Mutating a nanobody against 3-hydroxyacyl-CoA dehydrogenase

The target was a 3-hydroxyacyl-CoA dehydrogenase from Actinomycetes, possibly a single domain of the enzyme. The site spanned a helical surface, a neighbouring strand and nearby loops.

Target sequence: MTLTNQVATDQPDPAKFFAEICAAYVEVLAGLRRPEQLARWLSDGAYYDVCQRYRRGARQRQLTGTNHRPEIVLRTTKTFLTDKNAYQGVVILQISGAVKAVSVRAELIHERFRITELVLISS

Starting nanobody: QLQLVESGGGLVQAGGSLRLSCTASGSTFSMGWFRQGPGKEREFVAYIYSLLGDPYYADSVKGRFTISRDNAKNTLYLQMNSLKSEDTAVYYCAAQPLYTDGVIVWGKGTRVTVSS

Here is the predicted structure of the unmutated complex.
């Protein structure tokens, strides 16, 4: 991440976008947000993976019988340009007191990010 | 450093509508509304991400309240329709700055009173 860019003020900030999509992904896993709400930002493969994990989470929620909104707090976001128009990021979230990391891969296509990988790193 | 300025509160009859505004002085990760009714703890109402734009609502306000955001003006809105007496509260704008570790910034609040 460089501190010296600021030419295109209308373009999405990689850190801002990654933070939001990762937090929304955690909400999907918790059953608070449907995967379809993220679909426009995801590659087909990433969307399939998110849907599969949403489905798994729904089974677990049925078994526990609770559906509470977790407290989600952004701790930090790191982003790296890894290739021409390819980015990797790590978003650190505090979820109901536990610190978790989400790894993100994305492509910048026509000034719009497309997420190709989202991985919540288990503790 | 992030500052939030709320407006739009007031007195309204049950069944009526009101629109709250909150202007942020800088970039945010998320913005939302909370409220505190008389003798109650502060409770979540709604929030929205700045880029994704997909809102999330507390069950008690779904279908009646609409949160939206004007990114060009850094302004958050809460359209409140079909107001009930239990919606009477001080409404607080809250935001999480993007580059500040774990900090949540609160507005001073705007009072909404729903009379029957």
């Amino acid at each position: 991440m460089t501190l010296t860019n600021q030419v295109a003020t209308d373009q999405p900030d990689p850190a801002k976008f990654f933070a939001e999509i990762c937090a929304a992904y955690v909400e999907v896993l918790a059953g608070l947000r449907r995967p379809e709400q993220l679909a426009r930002w995801l590659s087909d493969g990433a969307y399939y993976d998110v849907c599969q994990r949403y489905r798994r989470g729904a089974r677990q929620r049925q078994l526990t019988g609770t559906n509470h909104r977790p407290e989600i707090v952004l701790r930090t976001t790191k982003t790296f340009l890894t290739d021409k128009n390819a980015y990797q990021g790590v978003v650190i979230l505090q979820i109901s007191g536990a610190v978790k990391a989400v790894s993100v891969r994305a492509e910048l296509i026509h000034e719009r990010f497309r997420i190709t990988e989202l991985v919540l790193i288990s503790s | 450093q992030l500052q939030l300025v709320e407006s739009g509160g007031g007195l309204v009859q049950a069944g009526g509508s009101l629109r709250l505004s909150c202007t942020a002085s800088g970039s945010t990760f998320s913005m939302g509304w909370f409220r505190q009714g008389p003798g109650k703890e502060r409770e979540f109402v709604a929030y929205i991400y700045s880029l994704l734009g997909d809102p999330y609502y507390a069950d008690s306000v779904k279908g009646r309240f609409t949160i939206s955001r004007d990114n060009a003006k850094n302004t958050l809105y809460l359209q409140m329709n079909s107001l009930k007496s239990e919606d009477t509260a001080v409404y607080y704008c809250a935001a999480q700055p993007l580059y500040t570790d774990g900090v949540i910034v609160w507005g001073k609040g705007t009072r909404v009173t729903v009379s029957s």

Numbering ran sequentially along each chain, with no antibody scheme. The target's helices contributed K16, F17, A19, E20, I21, A23, A24, E27, Q37, L38 and W41, its strand I72, V73, L74 and R75, and its loops D13, L32, R33 and R69. Nothing was measured: the structures were predicted, and each mutation was judged by how its modelled interface scored. Each mutant was made from the best design so far, called the parent.

The first mutant, Q96N, shortened a glutamine in CDR3, the nanobody's third binding loop. Q96 packed against target V73 and hydrogen-bonded to the backbone of L74. The mutant scored below the parent and was dropped. No reliable binding arrangement emerged, possibly because asparagine held its amide too far from the strand for a contact that helped this parent.

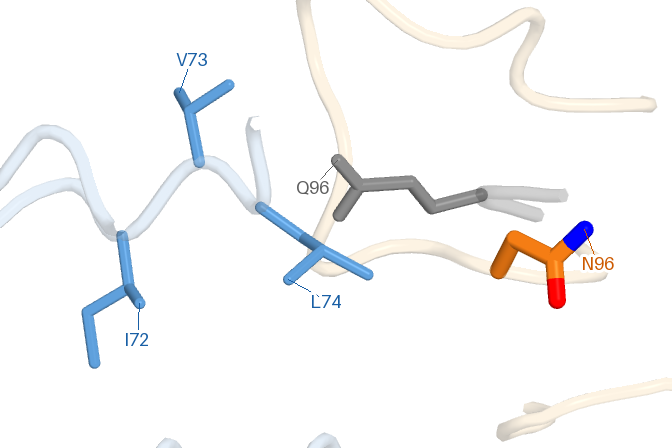
Q96N near target I72, V73 and L74, with the old side chain in gray, the new one in orange and target residues in blue. Each close-up shows one of several predicted models, with close polar atoms joined by dashes; only those that persist from model to model count as bonds in the text.

Y49I replaced a CDR2 tyrosine that lay against target E20, A23, A24, E27 and R33 and hydrogen-bonded to E27. It scored far below the parent, and its placement on the target was uncertain. Isoleucine is hydrophobic, but it probably could not stand in for a flat ring covering the helix and a hydroxyl reaching the glutamate.

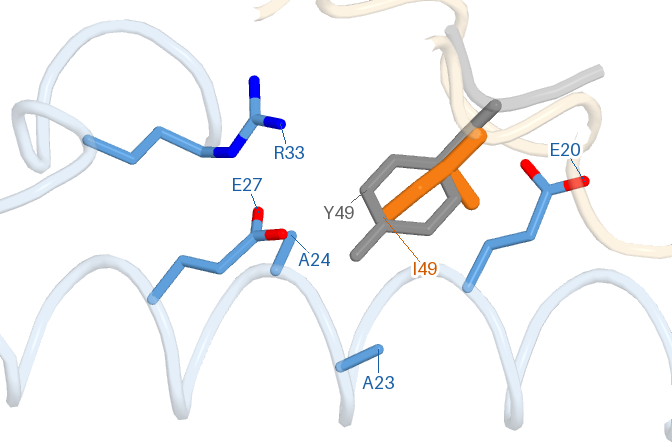
Y49I laid onto the parent's pose, with target E20, A23, A24, E27 and R33.

In CDR1, S27N changed a serine that hydrogen-bonded to target K16. The score fell far below the parent's, with no trustworthy pose to inspect. Asparagine can also form hydrogen bonds, so this parent may have depended on the serine's particular reach or the loop shape it allowed.

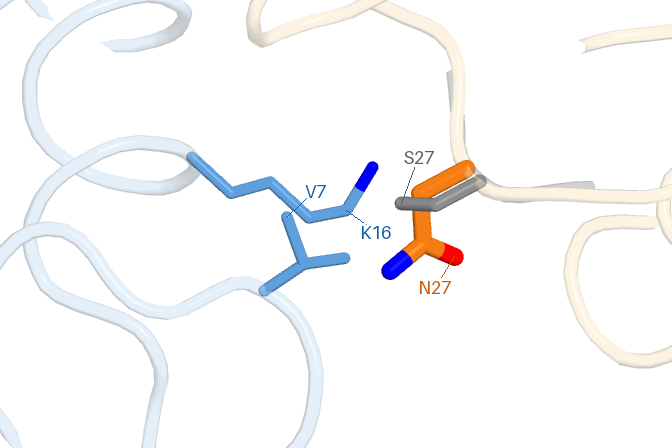
S27N with target V7 and K16.

Y47L altered the edge of CDR2, where the tyrosine packed against and hydrogen-bonded to both E27 and R69 of the target. This mutant scored about level with the parent, which was kept. The leucine only grazed R69. The tyrosine's bonds therefore seemed dispensable, perhaps because binder Y49 also offered E27 a partner.

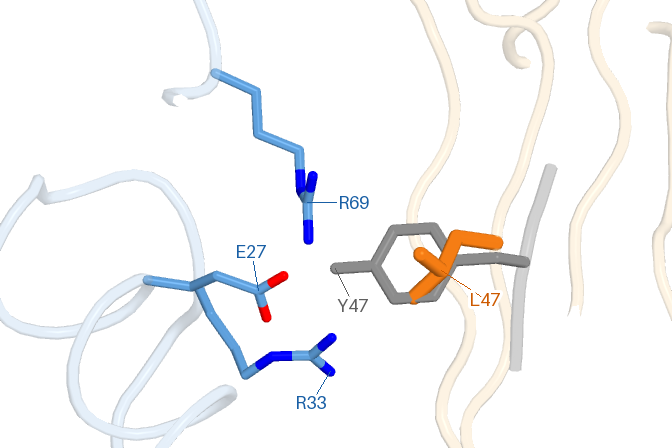
Y47L with target E27, R33 and R69.

Y49A put a methyl side chain in place of the CDR2 ring that covered target E20, A23, A24, E27 and R33. The mutant came in far below the parent and could not be placed with confidence. Alanine presumably left the helix face uncovered, and it had no hydroxyl to offer E27.

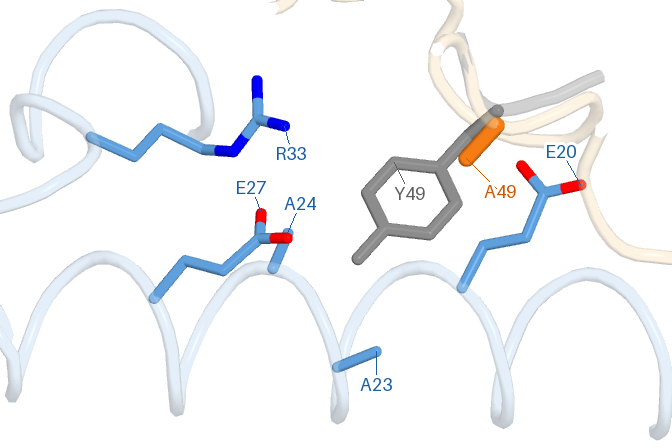
Y49A laid onto the parent's pose, with target E20, A23, A24, E27 and R33.

S27F exchanged the CDR1 serine bonded to target K16 for an aromatic residue. It scored far below the parent. The predicted complex was too uncertain to read, but as with asparagine, disturbing the K16 bond or the local loop shape may have been more than this parent could absorb.

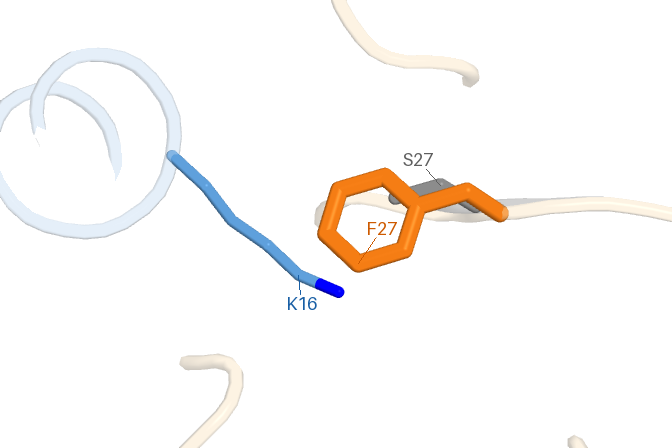
S27F laid onto the parent's pose, beside target K16.

In CDR3, Y99L replaced a tyrosine that hydrogen-bonded to target D13. The result was a score far below the parent's and no dependable pose. Leucine is shorter and its side chain cannot donate a hydrogen bond, so loss of the link to the aspartate was a plausible cause.

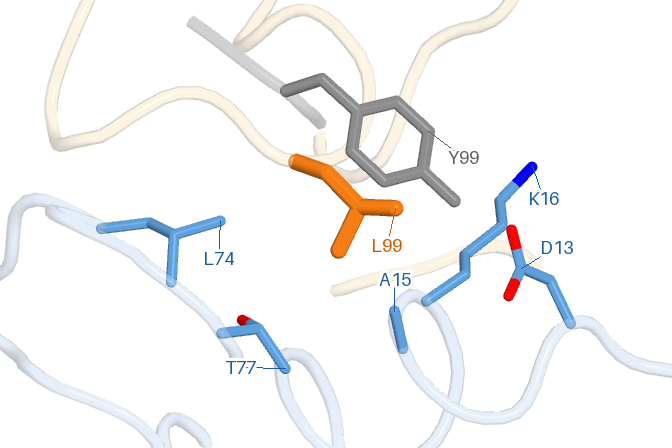
Y99L laid onto the parent's pose, with target D13, A15, K16, L74 and T77.

G102W added an indole side chain to a CDR3 glycine whose backbone hydrogen-bonded to the backbone of target L74. This mutant scored far below the parent, which was still the starting design. No convincing pose was found. Backbone pairing needs the chains to approach closely, and tryptophan may have been too bulky to accommodate.

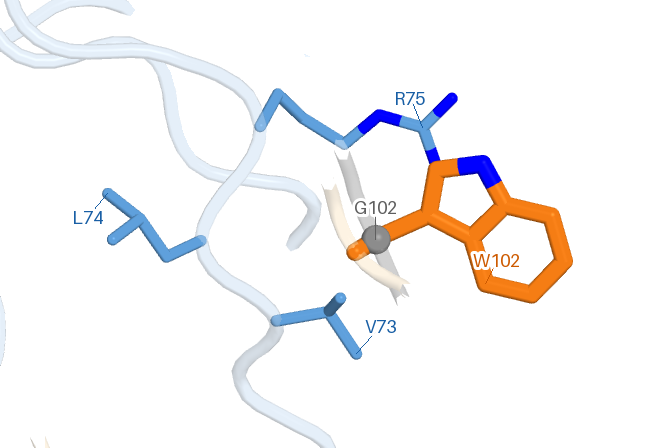
G102W laid onto the parent's pose, with target V73, L74 and R75.

S30R changed a serine at the end of CDR1 that had no consistent contact with the target. The mutant scored above the parent. The arginine formed a salt bridge with target E27 and a hydrogen bond to the backbone of I72. Its length and positive charge probably let an idle position engage helix and strand together. S30R was carried forward in the new parent.

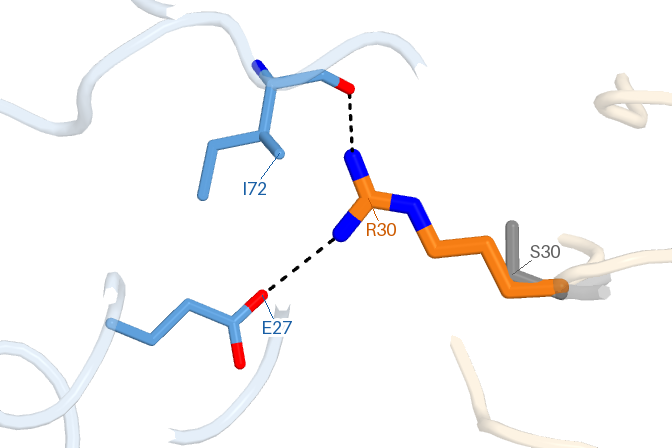
S30R with target E27 and I72.

D54L replaced a CDR2 aspartate that made a salt bridge with target R40 and a backbone hydrogen bond to R33. It scored far above the parent. The leucine packed against target R33 and W41, and binder P55 gained a backbone hydrogen bond to R33. Meanwhile, binder L52 lost its backbone bond to R40, and L51 its packing against E20. The tryptophan ring and the arginine's hydrocarbon stem apparently suited a nonpolar neighbour better than a carboxylate, which is costly to strip of water. The parent now carried S30R and D54L.

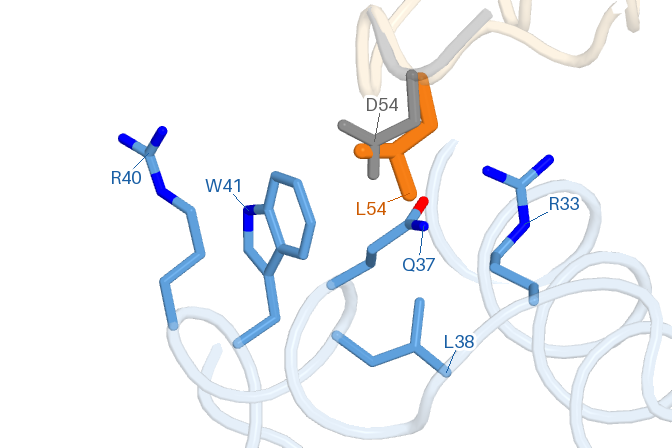
D54L with target R33, Q37, L38, R40 and W41.

Y49N put a small amide in place of the CDR2 tyrosine, which in this parent rested on target E20, A23, A24 and E27 and hydrogen-bonded to E27. The score dropped below the parent's. Asparagine kept only the packing against E20, although binder Y47 and S50 gained hydrogen bonds to target R33 and K16, respectively. Together with the isoleucine and alanine mutants, this suggested that the position needed tyrosine's breadth and reach, though ring and hydroxyl were never tested separately.

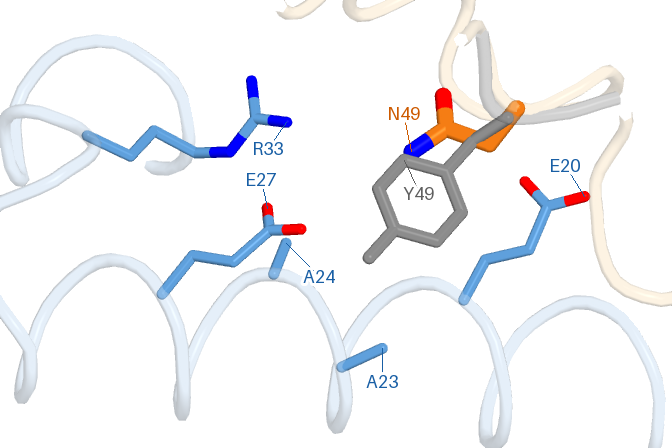
Y49N with target E20, A23, A24, E27 and R33.

In CDR1, F29S replaced a phenylalanine nestled against target A19, E20, A23 and L74. The score was essentially unchanged, and the parent stayed. The new serine hydrogen-bonded to E20, while binder S50 gained hydrogen bonds to target K16 and E20. These polar contacts may have offset the lost packing.

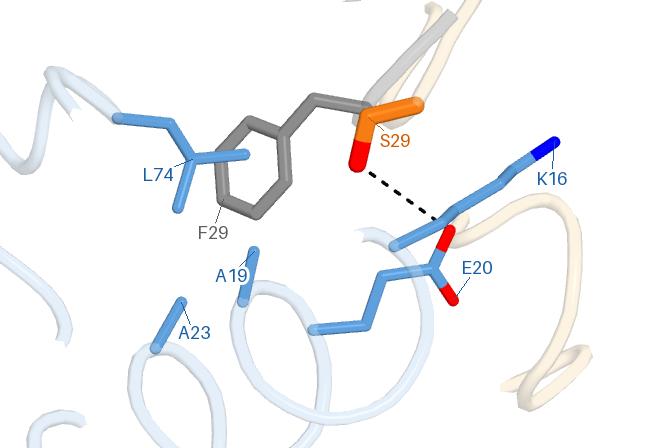
F29S with target K16, A19, E20, A23 and L74.

Q96I changed the CDR3 glutamine, which now packed against target V73 and L74 and still bonded to the L74 backbone. Mutant and parent scored about the same, so the mutation was not kept. Isoleucine lost the hydrogen bond but stayed against V73, where binder I104 joined it. Nonpolar contact with the valine seemed an adequate substitute.

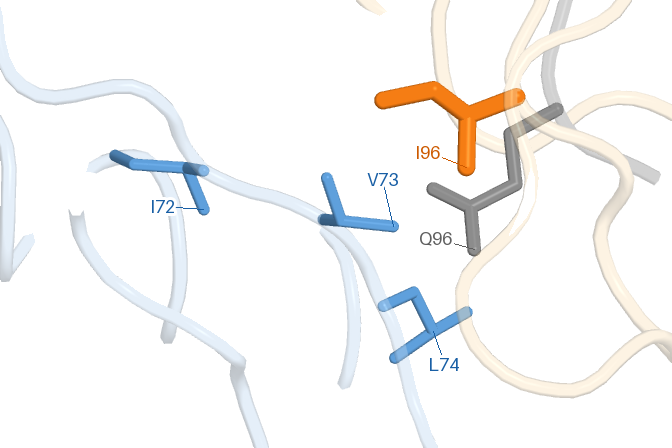
Q96I with target I72, V73 and L74.

Q96D placed a short acidic side chain at the same position, where glutamine touched target V73 and L74. It scored on a par with the parent and did not replace it. The aspartate made no consistent target contact, and binder R30 lost its salt bridge to E27, so the contacts did not explain the result. This parent may have been more tolerant than the one in which Q96N was tried.

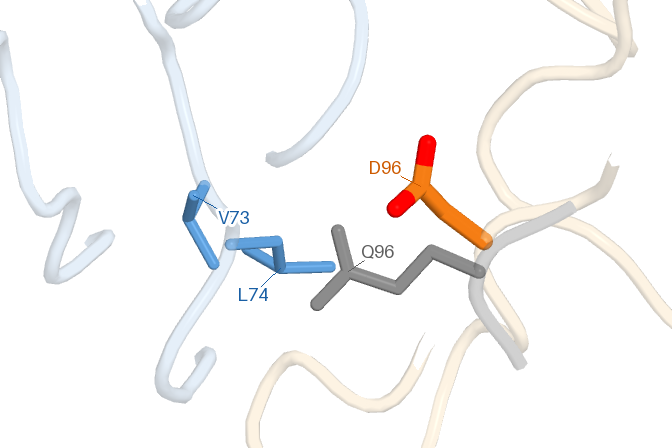
Q96D with target V73 and L74.

S50G removed the side chain of a CDR2 serine that made a backbone hydrogen bond to target E20. The score hardly moved, leaving the parent in place. Glycine kept that bond, probably because it required no side chain. Binder L51 and L54 picked up packing against target E20 and Q37, respectively, while F29 lost contact with E20.

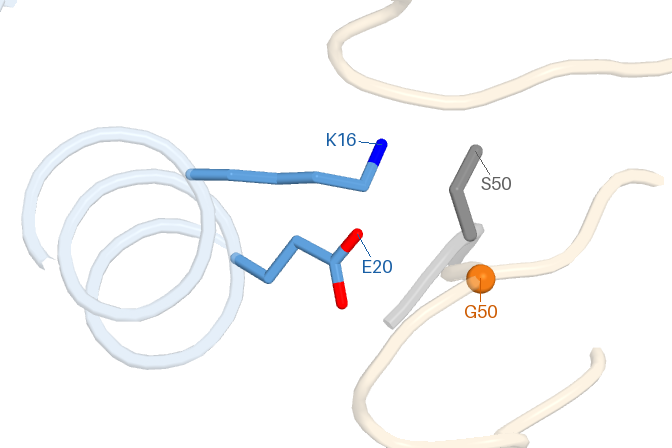
S50G with target K16 and E20.

G102V introduced a branched side chain at the CDR3 glycine paired with the backbone of target L74. The mutant roughly matched the parent's score and was set aside. Valine had no lasting target contact, and binder D101 lost its packing and salt bridge with target R75, but binder V103 came against V73. The loop appeared to have shifted, trading one set of contacts for another.

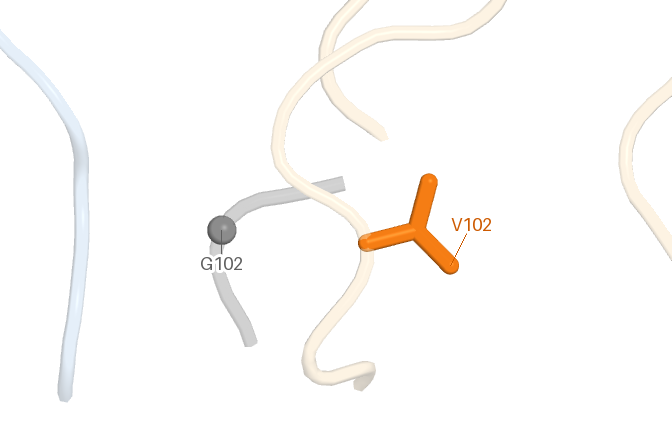
G102V, with the parent laid onto the mutant's pose and no target residue close enough to draw.

G102S gave the same glycine, with its backbone bond to target L74, a small polar side chain. This scored neither clearly above nor below the parent, which was retained. Serine packed against and hydrogen-bonded to target R75, perhaps making up for the missing L74 bond. Glycine was evidently not required here. Since tryptophan had been tried in the starting design, the effects of size and parent could not be separated.

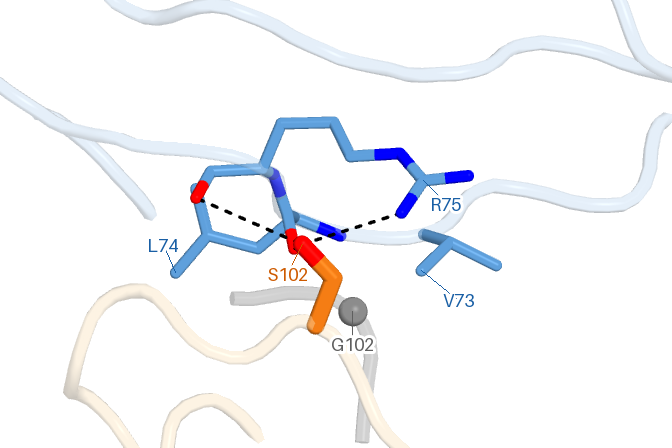
G102S with target V73, L74 and R75.

D101K reversed the charge of a CDR3 aspartate that lay against target R75 and formed a salt bridge with it. Its score stayed close to the parent's, and it was not adopted. Lysine still packed against R75 despite their like charges. The salt bridge probably contributed little, as is common when water can screen a charged pair.

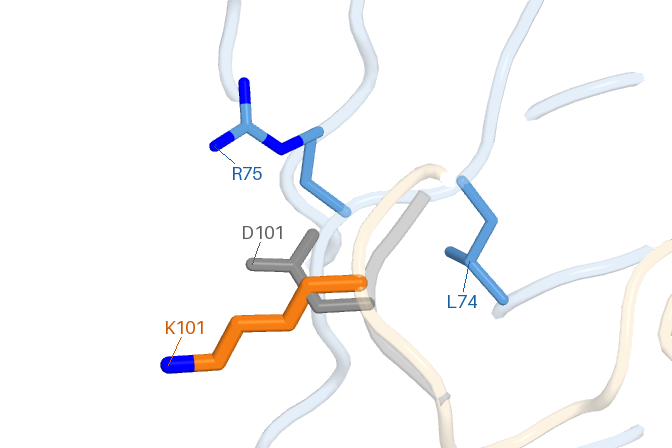
D101K with target L74 and R75.

S27L changed the CDR1 serine, which in this parent only brushed target K16. The mutant scored about even with the parent and was not carried forward. Leucine found no regular partner, while binder S50 gained a hydrogen bond to K16. The contrast with S27N and S27F suggested that the interface had come to depend less on this serine, although the substitutions also differed.

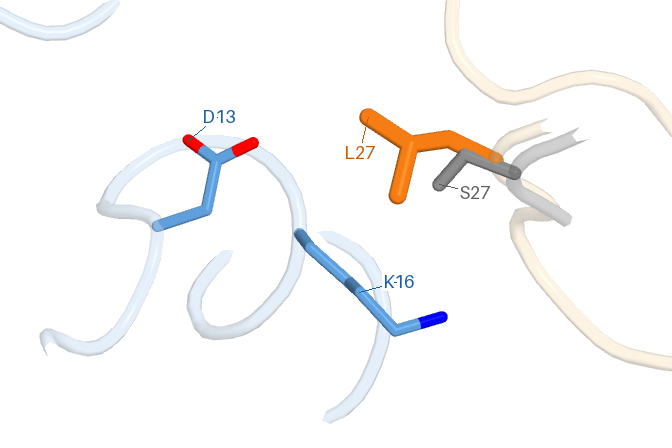
S27L with target D13 and K16.

The best design overall carried S30R and D54L. It scored far above the starting nanobody, and its interface was predicted with confidence.

Final nanobody: QLQLVESGGGLVQAGGSLRLSCTASGSTFRMGWFRQGPGKEREFVAYIYSLLGLPYYADSVKGRFTISRDNAKNTLYLQMNSLKSEDTAVYYCAAQPLYTDGVIVWGKGTRVTVSS

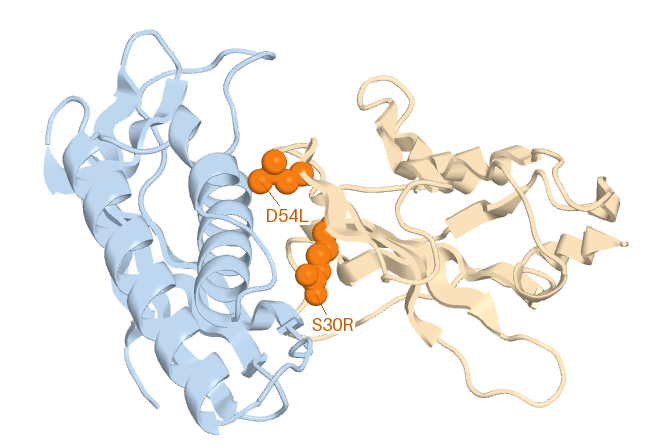
The final complex, with the target in pale blue, the binder in pale orange and the side chains changed by S30R and D54L as orange spheres.

Taken together, the predictions favored a binder anchored on the target's helices through CDR2. Tyrosine at binder position 49, covering target A23 and A24 and bonding to E27, scored above every replacement tried. A long, positive arginine at binder position 30 suited target E27 and the I72 backbone, and a nonpolar leucine at 54 suited target R33 and W41, even at the cost of a salt bridge. Binder L51 and L52 covered the patch around target F17, I21 and W41 and made backbone bonds to E20, though neither was tested by mutation.

The predictions argued against smaller, nonaromatic residues at binder position 49 and against keeping aspartate at 54. They also favored retaining Y99 opposite target D13 and avoiding asparagine at 96, asparagine or phenylalanine at 27, and tryptophan at 102, all on evidence from the starting design alone. Binder position 47 accepted leucine, and once R30 and L54 were present, positions 27, 29, 50, 96, 101 and 102 each tolerated the single mutations tried, with no clear gain in predicted binding.